# Designing a minibinder against a DUF5069 domain-containing protein

Our target was the DUF5069 domain-containing protein from a Verrucomicrobiota bacterium.

Target sequence: MRSACLPHHPAVAYLFLVRTMAPLDLTKTSPRSPRQELRGLCMLPRMIDIARAMLPGGDVGDYEIGREKTLSAVVLGVFGMSVRQFVQVVRDARTDDDVAEWLWPAATMPPDTLSTRLRGVTVSDVPAELRPEFQRLYSAEHPPDRLVFDVLDADDARAFARMA

Starting binder: MEVFTLPREDYEQLFWAGWWQFSRFFGARDDPDRRNPVRILPDPEEGLITIIVDVDDLDDLDDEEREELRELRDFIREFIREEEEER

Computed backbone of the complex, before any changes:
């Protein structure tokens, strides 16, 4: 009985038109922290926000997923997918949980095991060949025991402090 | 094209031994009309992971990409050889 409205009624029209996630503008709002979890996997809510910014009408700003030598590429690798495939999954999803439903059957290791490993990655865990680019992307040198998730949180804060 | 099949636990060891330095291919190939040069296919019912590495059959790889892909293939071969010797 809930859907007896005409197509032009705002509630019914909204339900019929909102079948996928809305685009996001990351020049105006920060993506979720890498510590946020979807079904126990960190990084994934952040990656969804960046993928939403890649949709038509969105704006990624300076954010990216799947760049070689980054933790988001590791997550994509665990699910065996490319950036474009991930963006397509997000485009066709209505909610974060729909994304998880698509991803979980393809996991090559338990997502909670992956989550634990990602949370513990420090600056000293970054391969030596990658450290110059890492420091350039995230500005100043960081101590070797600093968590990479702390680096990402600090970078988010810096990006939006300039706009405030 | 080379195909490797591993128990899931061995794949997890391979992944953390150095797999993530090869993540260049898991984020770099984004053409839905072409196969990815590295494909990972889980079989949860059998507890296996299949890795497919396709160095020579994809025409759109440049020389640097092919060399990196050969290095990954060789790394996987050596890992499997070492695991078989340690059993």
């Amino acid at each position: 009985m809930r859907s007896a409205c005409l197509p032009h009624h705002p509630a019914v029209a909204y339900l019929f038109l909102v079948r996928t996630m809305a685009p996001l503008d990351l020049t105006k709002t920060s993506p979720r922290s890498p510590r946020q979890e979807l079904r126990g996997l960190c990084m994934l809510p952040r990656m969804i926000d960046i993928a939403r910014a890649m949709l038509p009408g969105g704006d990624v700003g300076d954010y990216e997923i799947g760049r070689e030598k980054t933790l988001s590429a590791v997550v994509l690798g665990v699910f065996g997918m490319s950036v474009r495939q991930f963006v397509q999954v997000v485009r066709d999803a209505r909610t974060d949980d729909d994304v998880a439903e698509w991803l979980w059957p393809a996991a090559t290791m338990p997502p909670d095991t992956l989550s634990t490993r990602l949370r513990g990655v420090t600056v000293s865990d970054v391969p030596a060949e990658l450290r110059p680019e890492f420091q350039r992307l995230y500005s100043a040198e960081h101590p070797p025991d600093r968590l990479v998730f702390d680096v990402l949180d600090a970078d988010d804060a810096r990006a939006f402090a300039r706009m405030a | 094209m080379e195909v490797f099949t591993l128990p899931r636990e061995d794949y997890e060891q391979l992944f953390w031994a150095g797999w993530w330095q090869f993540s260049r291919f898991f984020g770099a190939r984004d053409d839905p009309d072409r196969r990815n040069p590295v494909r990972i296919l889980p079989d949860p019912e059998e507890g296996l992971i299949t890795i497919i590495v396709d160095v020579d059959d994809l025409d759109d790889l440049d020389d640097e990409e092919r060399e990196e892909l050969r290095e990954l293939r060789d790394f996987i071969r050596e890992f499997i050889r070492e695991e078989e010797e340690e059993r």

Every structure and outcome here was computed, and none was measured in an experiment.

## Round 1: Tyr11Ile

Carrying Tyr11Ile, the modelled complex appeared less stable than the running best, which was our starting design. Tyr11, in the binder's first helix, had rested against Thr108 in a target loop. With isoleucine there, the binder could not be placed reliably, so we had no new contacts to inspect. Perhaps a short, branched side chain could not replace the broad ring. We kept tyrosine.

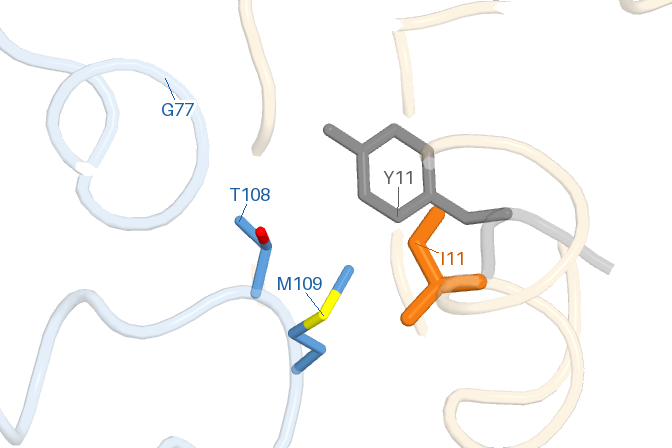
Tyr11Ile near target Gly77, Thr108 and Met109, with the old side chain in gray, the new one in orange and target residues in blue. These views use one predicted model apiece and draw its polar contacts as dashes; the text counts only contacts that most of the models share.

## Round 2: Tyr11Phe/Asn36Gln

With Tyr11Phe/Asn36Gln introduced into the binder, binding was predicted to stay about the same. Phenylalanine, which is tyrosine without its hydroxyl, only grazed target Thr108 and Met109. Binder loop position 36 made no lasting contact with either side chain. Elsewhere, binder Trp19 reached target Val121, and binder Trp20 hydrogen-bonded to the backbone of target Asp125. These new contacts brought no net advantage, and we retained neither mutation.

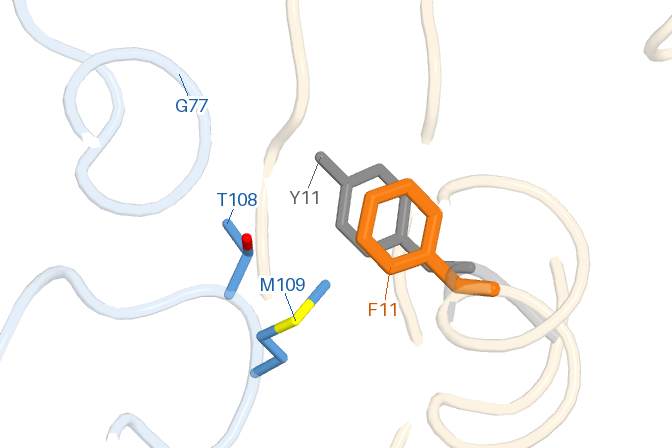
Tyr11Phe, shown with target Gly77, Thr108 and Met109.

## Round 3: Arg29Asp

The Arg29Asp change was neutral for predicted binding. This mutation reversed a charge in a binder loop, yet both side chains merely brushed target Ser82, which may be why it mattered so little. Next door, binder Asp30 lost a hydrogen bond from its backbone to target Arg84, at no evident net cost. The starting design remained the running best.

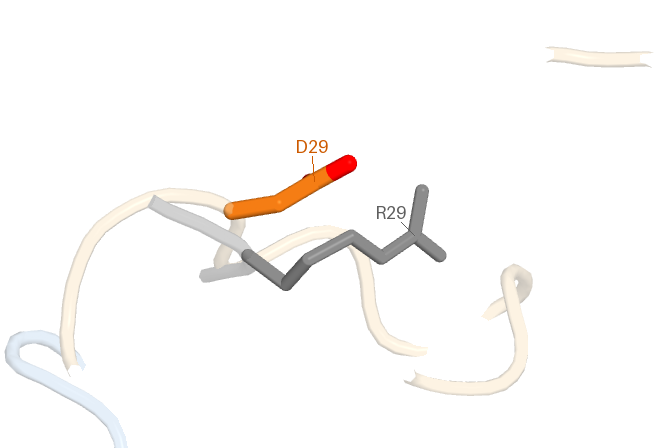
Arg29Asp, with no target residue near enough to be drawn.

## Round 4: Gly27Ile/Ile51Val

Carrying Gly27Ile/Ile51Val, the modelled complex appeared far more stable than the running best. Gly27, in a binder loop, had only skimmed target Gly66 and Val83, whereas isoleucine settled against Ala73 on a target helix. Binder Trp19 also gained contact with that alanine, and binder Ala28 met target Met81 and Ser82, although binder Phe26 eased away from target Gly77.

Position 51, in the binder's third strand, had no persistent target contact before or after. It was tempting to credit Ile27, since it added a hydrophobic side chain and restricted a flexible backbone, but this round did not separate the mutations. We carried both forward.

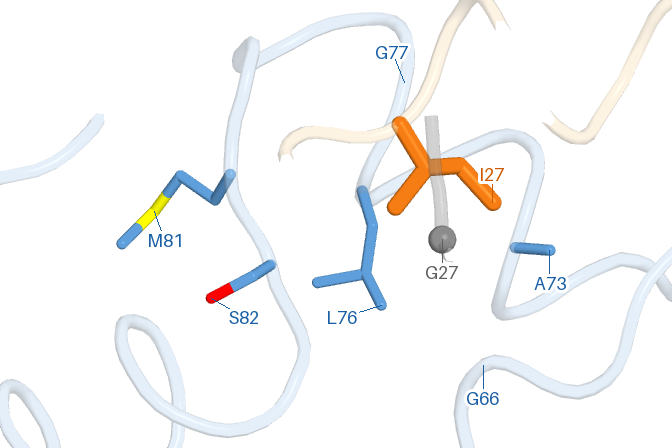
Gly27Ile, with the old binder laid onto the new pose, among target residues including Ala73, Leu76, Met81 and Ser82.

## Round 5: Ile27Asp

With Ile27Asp introduced, binding was predicted to weaken greatly. Aspartate gave up the packing against target Ala73 and, like the original glycine, only skimmed Gly66 and Val83. The binder's first helix suffered too, as Tyr11, Trp16 and Trp19 lost their respective contacts with target Thr108, Val74 and Ala73.

Val51 was still in the binder, so here we saw that position 27 mattered in its own right. A carboxylate is costly to take out of water, and this nonpolar patch probably offered little in return. We kept Ile27.

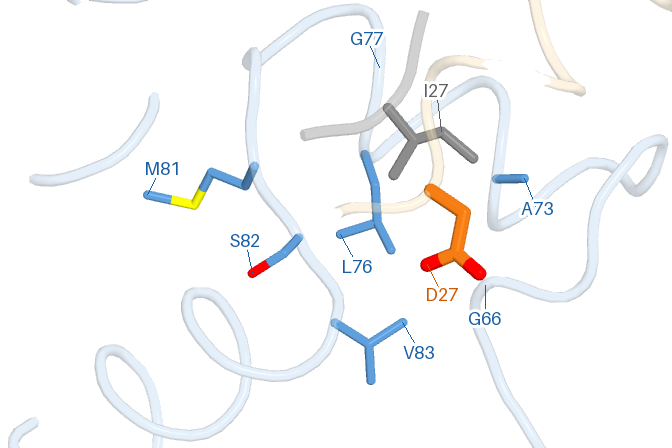
Ile27Asp, with target residues including Gly66, Ala73, Leu76 and Val83.

## Round 6: Tyr11Gln

The Tyr11Gln change hurt predicted binding badly. Where the binder's tyrosine had packed against target Thr108, glutamine hydrogen-bonded to that residue's backbone and leaned on Met109. Binder Glu12 even gained a salt bridge with target Arg117.

So what was lost? Binder Glu12 and Trp16 both let go of target Met109, and Trp16 exchanged target Leu114 for Val121. A plausible reading was that new polar contacts, which must compete with water, could not pay for the missing ring and the disturbed packing. Tyrosine stayed.

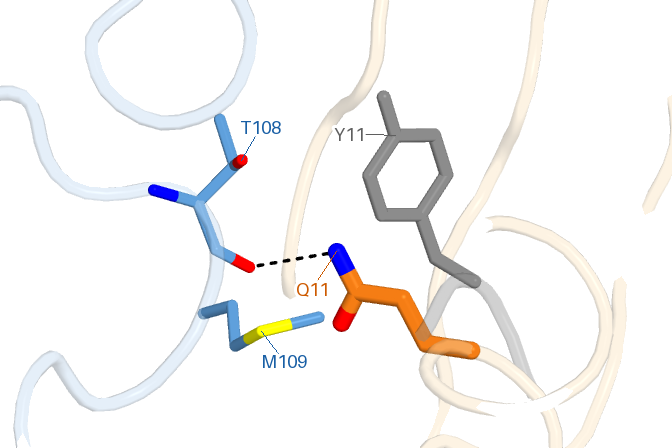
Tyr11Gln beside target Thr108 and Met109.

## Round 7: Ala28Pro

Carrying Ala28Pro, the modelled complex appeared more stable than the running best. Alanine in this binder loop had lain against Met81 and Ser82 of a target loop, and proline lay against Gly80 and Met81. That small shift hardly explained the gain. Proline's ring restricts its own backbone, however, so it may have held the binder loop in a shape suited to the target. Pro28 joined the running best.

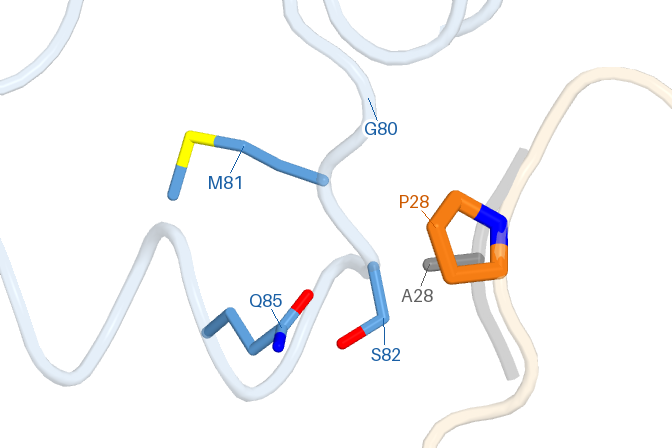
Ala28Pro alongside target Gly80, Met81, Ser82 and Gln85.

## Round 8: Phe15Leu

With Phe15Leu in the binder, binding was expected to remain much as it was. Phe15, on the first helix, had spanned a hydrophobic patch including target Val74, Val78 and Met109. The smaller leucine held on to Val78, while neighboring binder Trp16 moved from target Met109 and Leu114 to Leu118 and Val121. The interface seemed able to rearrange around another nonpolar residue, but with nothing gained, we kept phenylalanine.

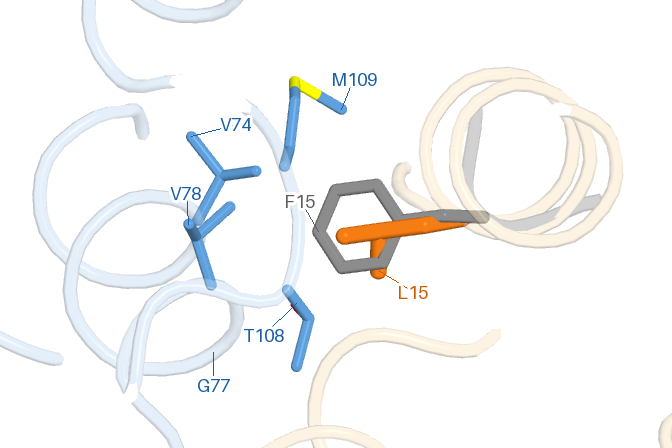
Phe15Leu with target Val74, Gly77, Val78, Thr108 and Met109.

## Round 9: Asp30Leu

The Asp30Leu change hurt computed binding. From its binder loop, Asp30 had hydrogen-bonded to target Ser82 and to the backbone of Val83 and Arg84, while also packing against Arg84. Leucine made only glancing contact with these residues.

This spot was the beginning of a target helix, where backbone NH groups typically lack partners and welcome a carboxylate. Aspartate probably capped that helix, a job that a hydrocarbon side chain cannot do. We kept Asp30.

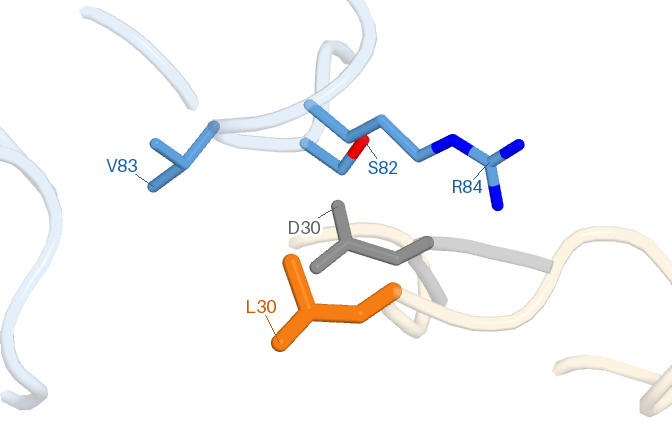
Asp30Leu next to target Ser82, Val83 and Arg84.

## Round 10: Pro28Leu

Carrying Pro28Leu, the predicted complex appeared much less stable than the running best. Leucine in the binder loop preserved proline's contacts with target Gly80 and Met81 and added Ser82, so the contacts alone did not explain the loss. Proline had now outperformed both a smaller and a larger side chain, which suggested that backbone shape mattered more here than bulk. Proline stayed.

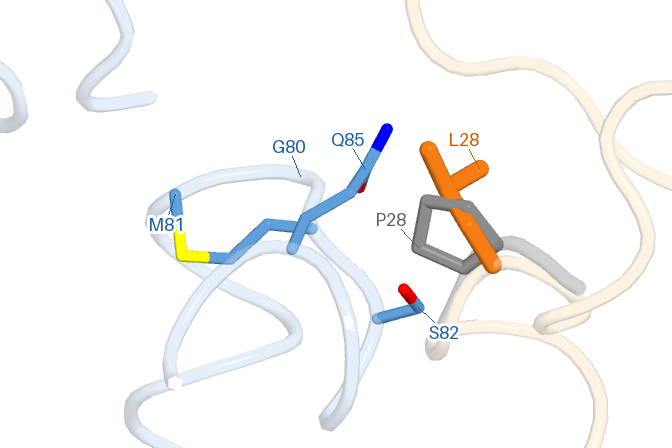
Pro28Leu, shown with target Gly80, Met81, Ser82 and Gln85.

## Round 11: Arg8His/Phe15Arg

With Arg8His/Phe15Arg introduced into the binder's first helix, binding was predicted to weaken sharply. Position 8 scarcely reached target Thr108 in either form. At position 15, arginine retained target Met109 but lost Val74 and Val78, and binder Trp16 also came off Val74. Placing a charge on a hydrophobic patch was the likelier culprit, although we could not rule out a contribution from His8. Both mutations were dropped.

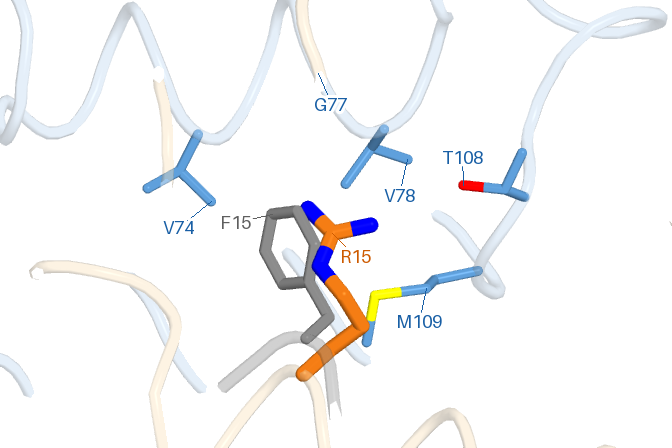
Phe15Arg near target Val74, Gly77, Val78, Thr108 and Met109.

## Round 12: Tyr11Phe/Phe26Tyr

The Tyr11Phe/Phe26Tyr change hurt predicted binding. It removed a hydroxyl from one ring of the binder's first helix and added one to another. Position 11 still rested on target Thr108, and position 26 still just brushed target Gly77, so the contacts offered no explanation. Phe11 had been tolerated in round 2, which cast some suspicion on Tyr26, but that was in a different design with a different companion mutation. We kept neither.

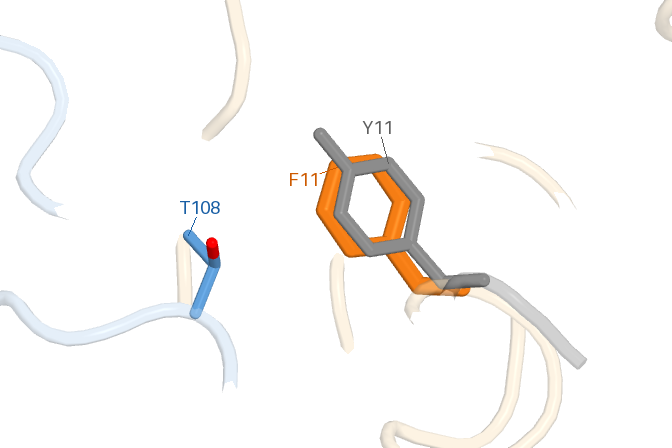
Tyr11Phe beside target Thr108.

## Round 13: Trp19Phe

Carrying Trp19Phe, the modelled complex appeared more stable than the running best. Both rings, projecting from the binder's first helix, sat against target Ala73 and Val74. The difference showed up next door, where binder Trp20 left target Val126 and gained Thr70, Leu71 and Val74. The smaller ring may have kept the useful hydrophobic contact while letting its neighbor settle closer. We carried Phe19 forward.

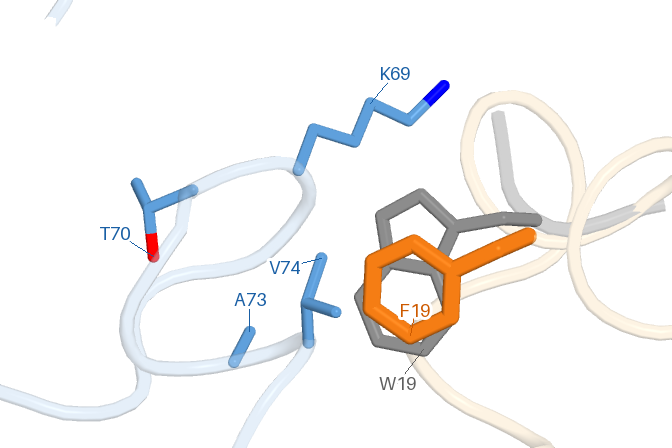
Trp19Phe among target Lys69, Thr70, Ala73 and Val74.

## Round 14: Phe26Gly

With Phe26Gly introduced, binding was predicted to become far weaker. Position 26, at the end of the binder's first helix, hardly touched target Gly77 before or after. Yet binder Tyr11, Trp16 and Phe19 lost their respective contacts with target Thr108, Val74 and Ala73, and binder Arg24 came close to the like charge of target Lys69.

Phe26 may therefore have supported the binder's own structure. Glycine offers no side chain for packing and tends to loosen helices, which could account for such distant effects. We kept phenylalanine.

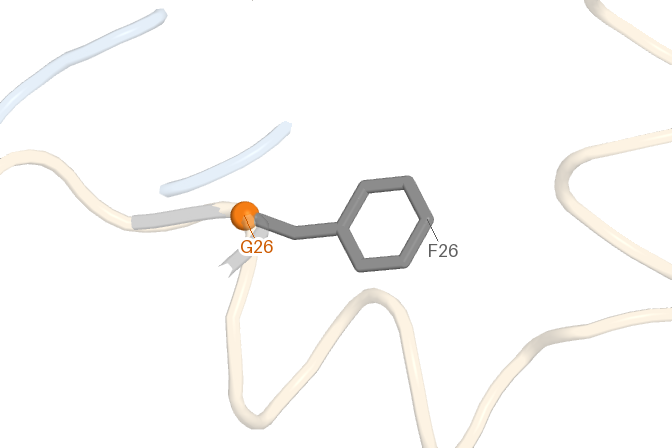
Phe26Gly, with no target residue within drawing distance.

## Round 15: Phe15Leu/Phe26Thr

The Phe15Leu/Phe26Thr change hurt predicted binding severely. In the binder's first helix, Leu15 retained target Met109 but lost Val74, Gly77 and Val78, while Thr26, like the ring before it, only grazed Gly77. Binder Tyr11 also left target Thr108, and binder Trp16 left target Val74 and Met109.

Leucine alone had been neutral in round 8, so losing the ring at position 26 was a reasonable suspect. However, Phe19 had arrived since then and might have changed what position 15 tolerated. Neither mutation was kept.

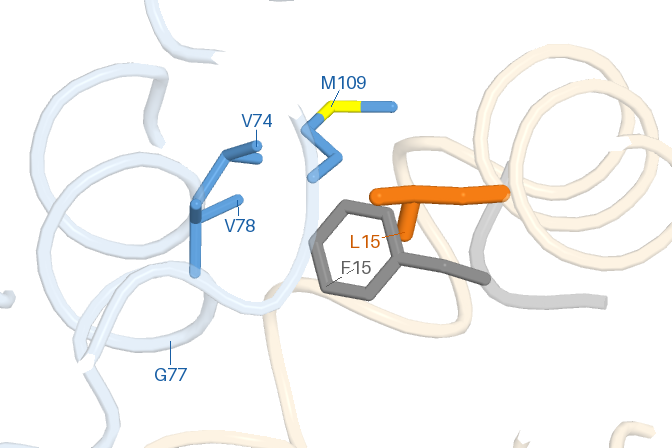
Phe15Leu alongside target Val74, Gly77, Val78 and Met109.

## The final design and what this target wants

The best design overall came from round 13 and carried Trp19Phe/Gly27Ile/Ala28Pro/Ile51Val. It was predicted to bind far better than the starting design, and its interface was modelled with confidence.

Final binder: MEVFTLPREDYEQLFWAGFWQFSRFFIPRDDPDRRNPVRILPDPEEGLITVIVDVDDLDDLDDEEREELRELRDFIREFIREEEEER

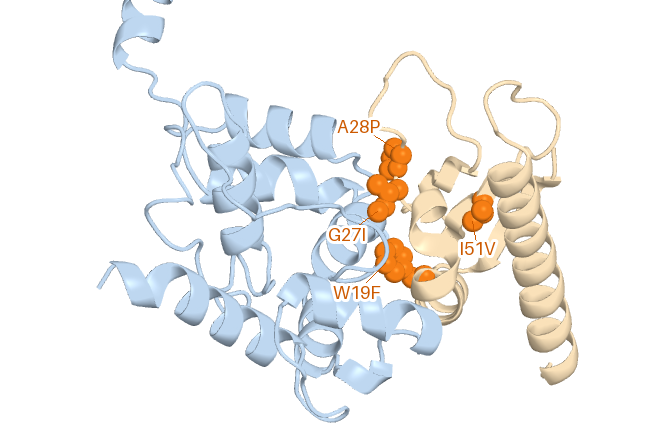
The whole final complex, with the target in pale blue, the binder in pale orange and side chains that differ from the start as orange spheres.

So what did the predictions favor? First, they favored a binder helix presenting aromatic side chains to the target's hydrophobic surface around Ala73, Val74, Val78 and Met109. Nothing tried at binder position 11 beat tyrosine, position 15 suited phenylalanine or, in one setting, leucine, and position 19 preferred phenylalanine to tryptophan. Binder Trp16 and Trp20 extended this face, while Ser23 hydrogen-bonded to the backbone of target Lys69 and binder Arg24 formed a salt bridge with target Glu68, although these positions were never mutated.

Second, they favored a binder loop with hydrophobic Ile27 against target Ala73 and Leu76, rigid Pro28 against target Gly80 to Ser82, and Asp30 accepting hydrogen bonds at the start of the next target helix.

Finally, the predictions argued against aspartate at binder position 27, leucine at 28 or 30, loss of the ring at 11 and, less certainly, a charge at 15. They also favored keeping Phe26, a reminder that a residue with little target contact may still support the interface.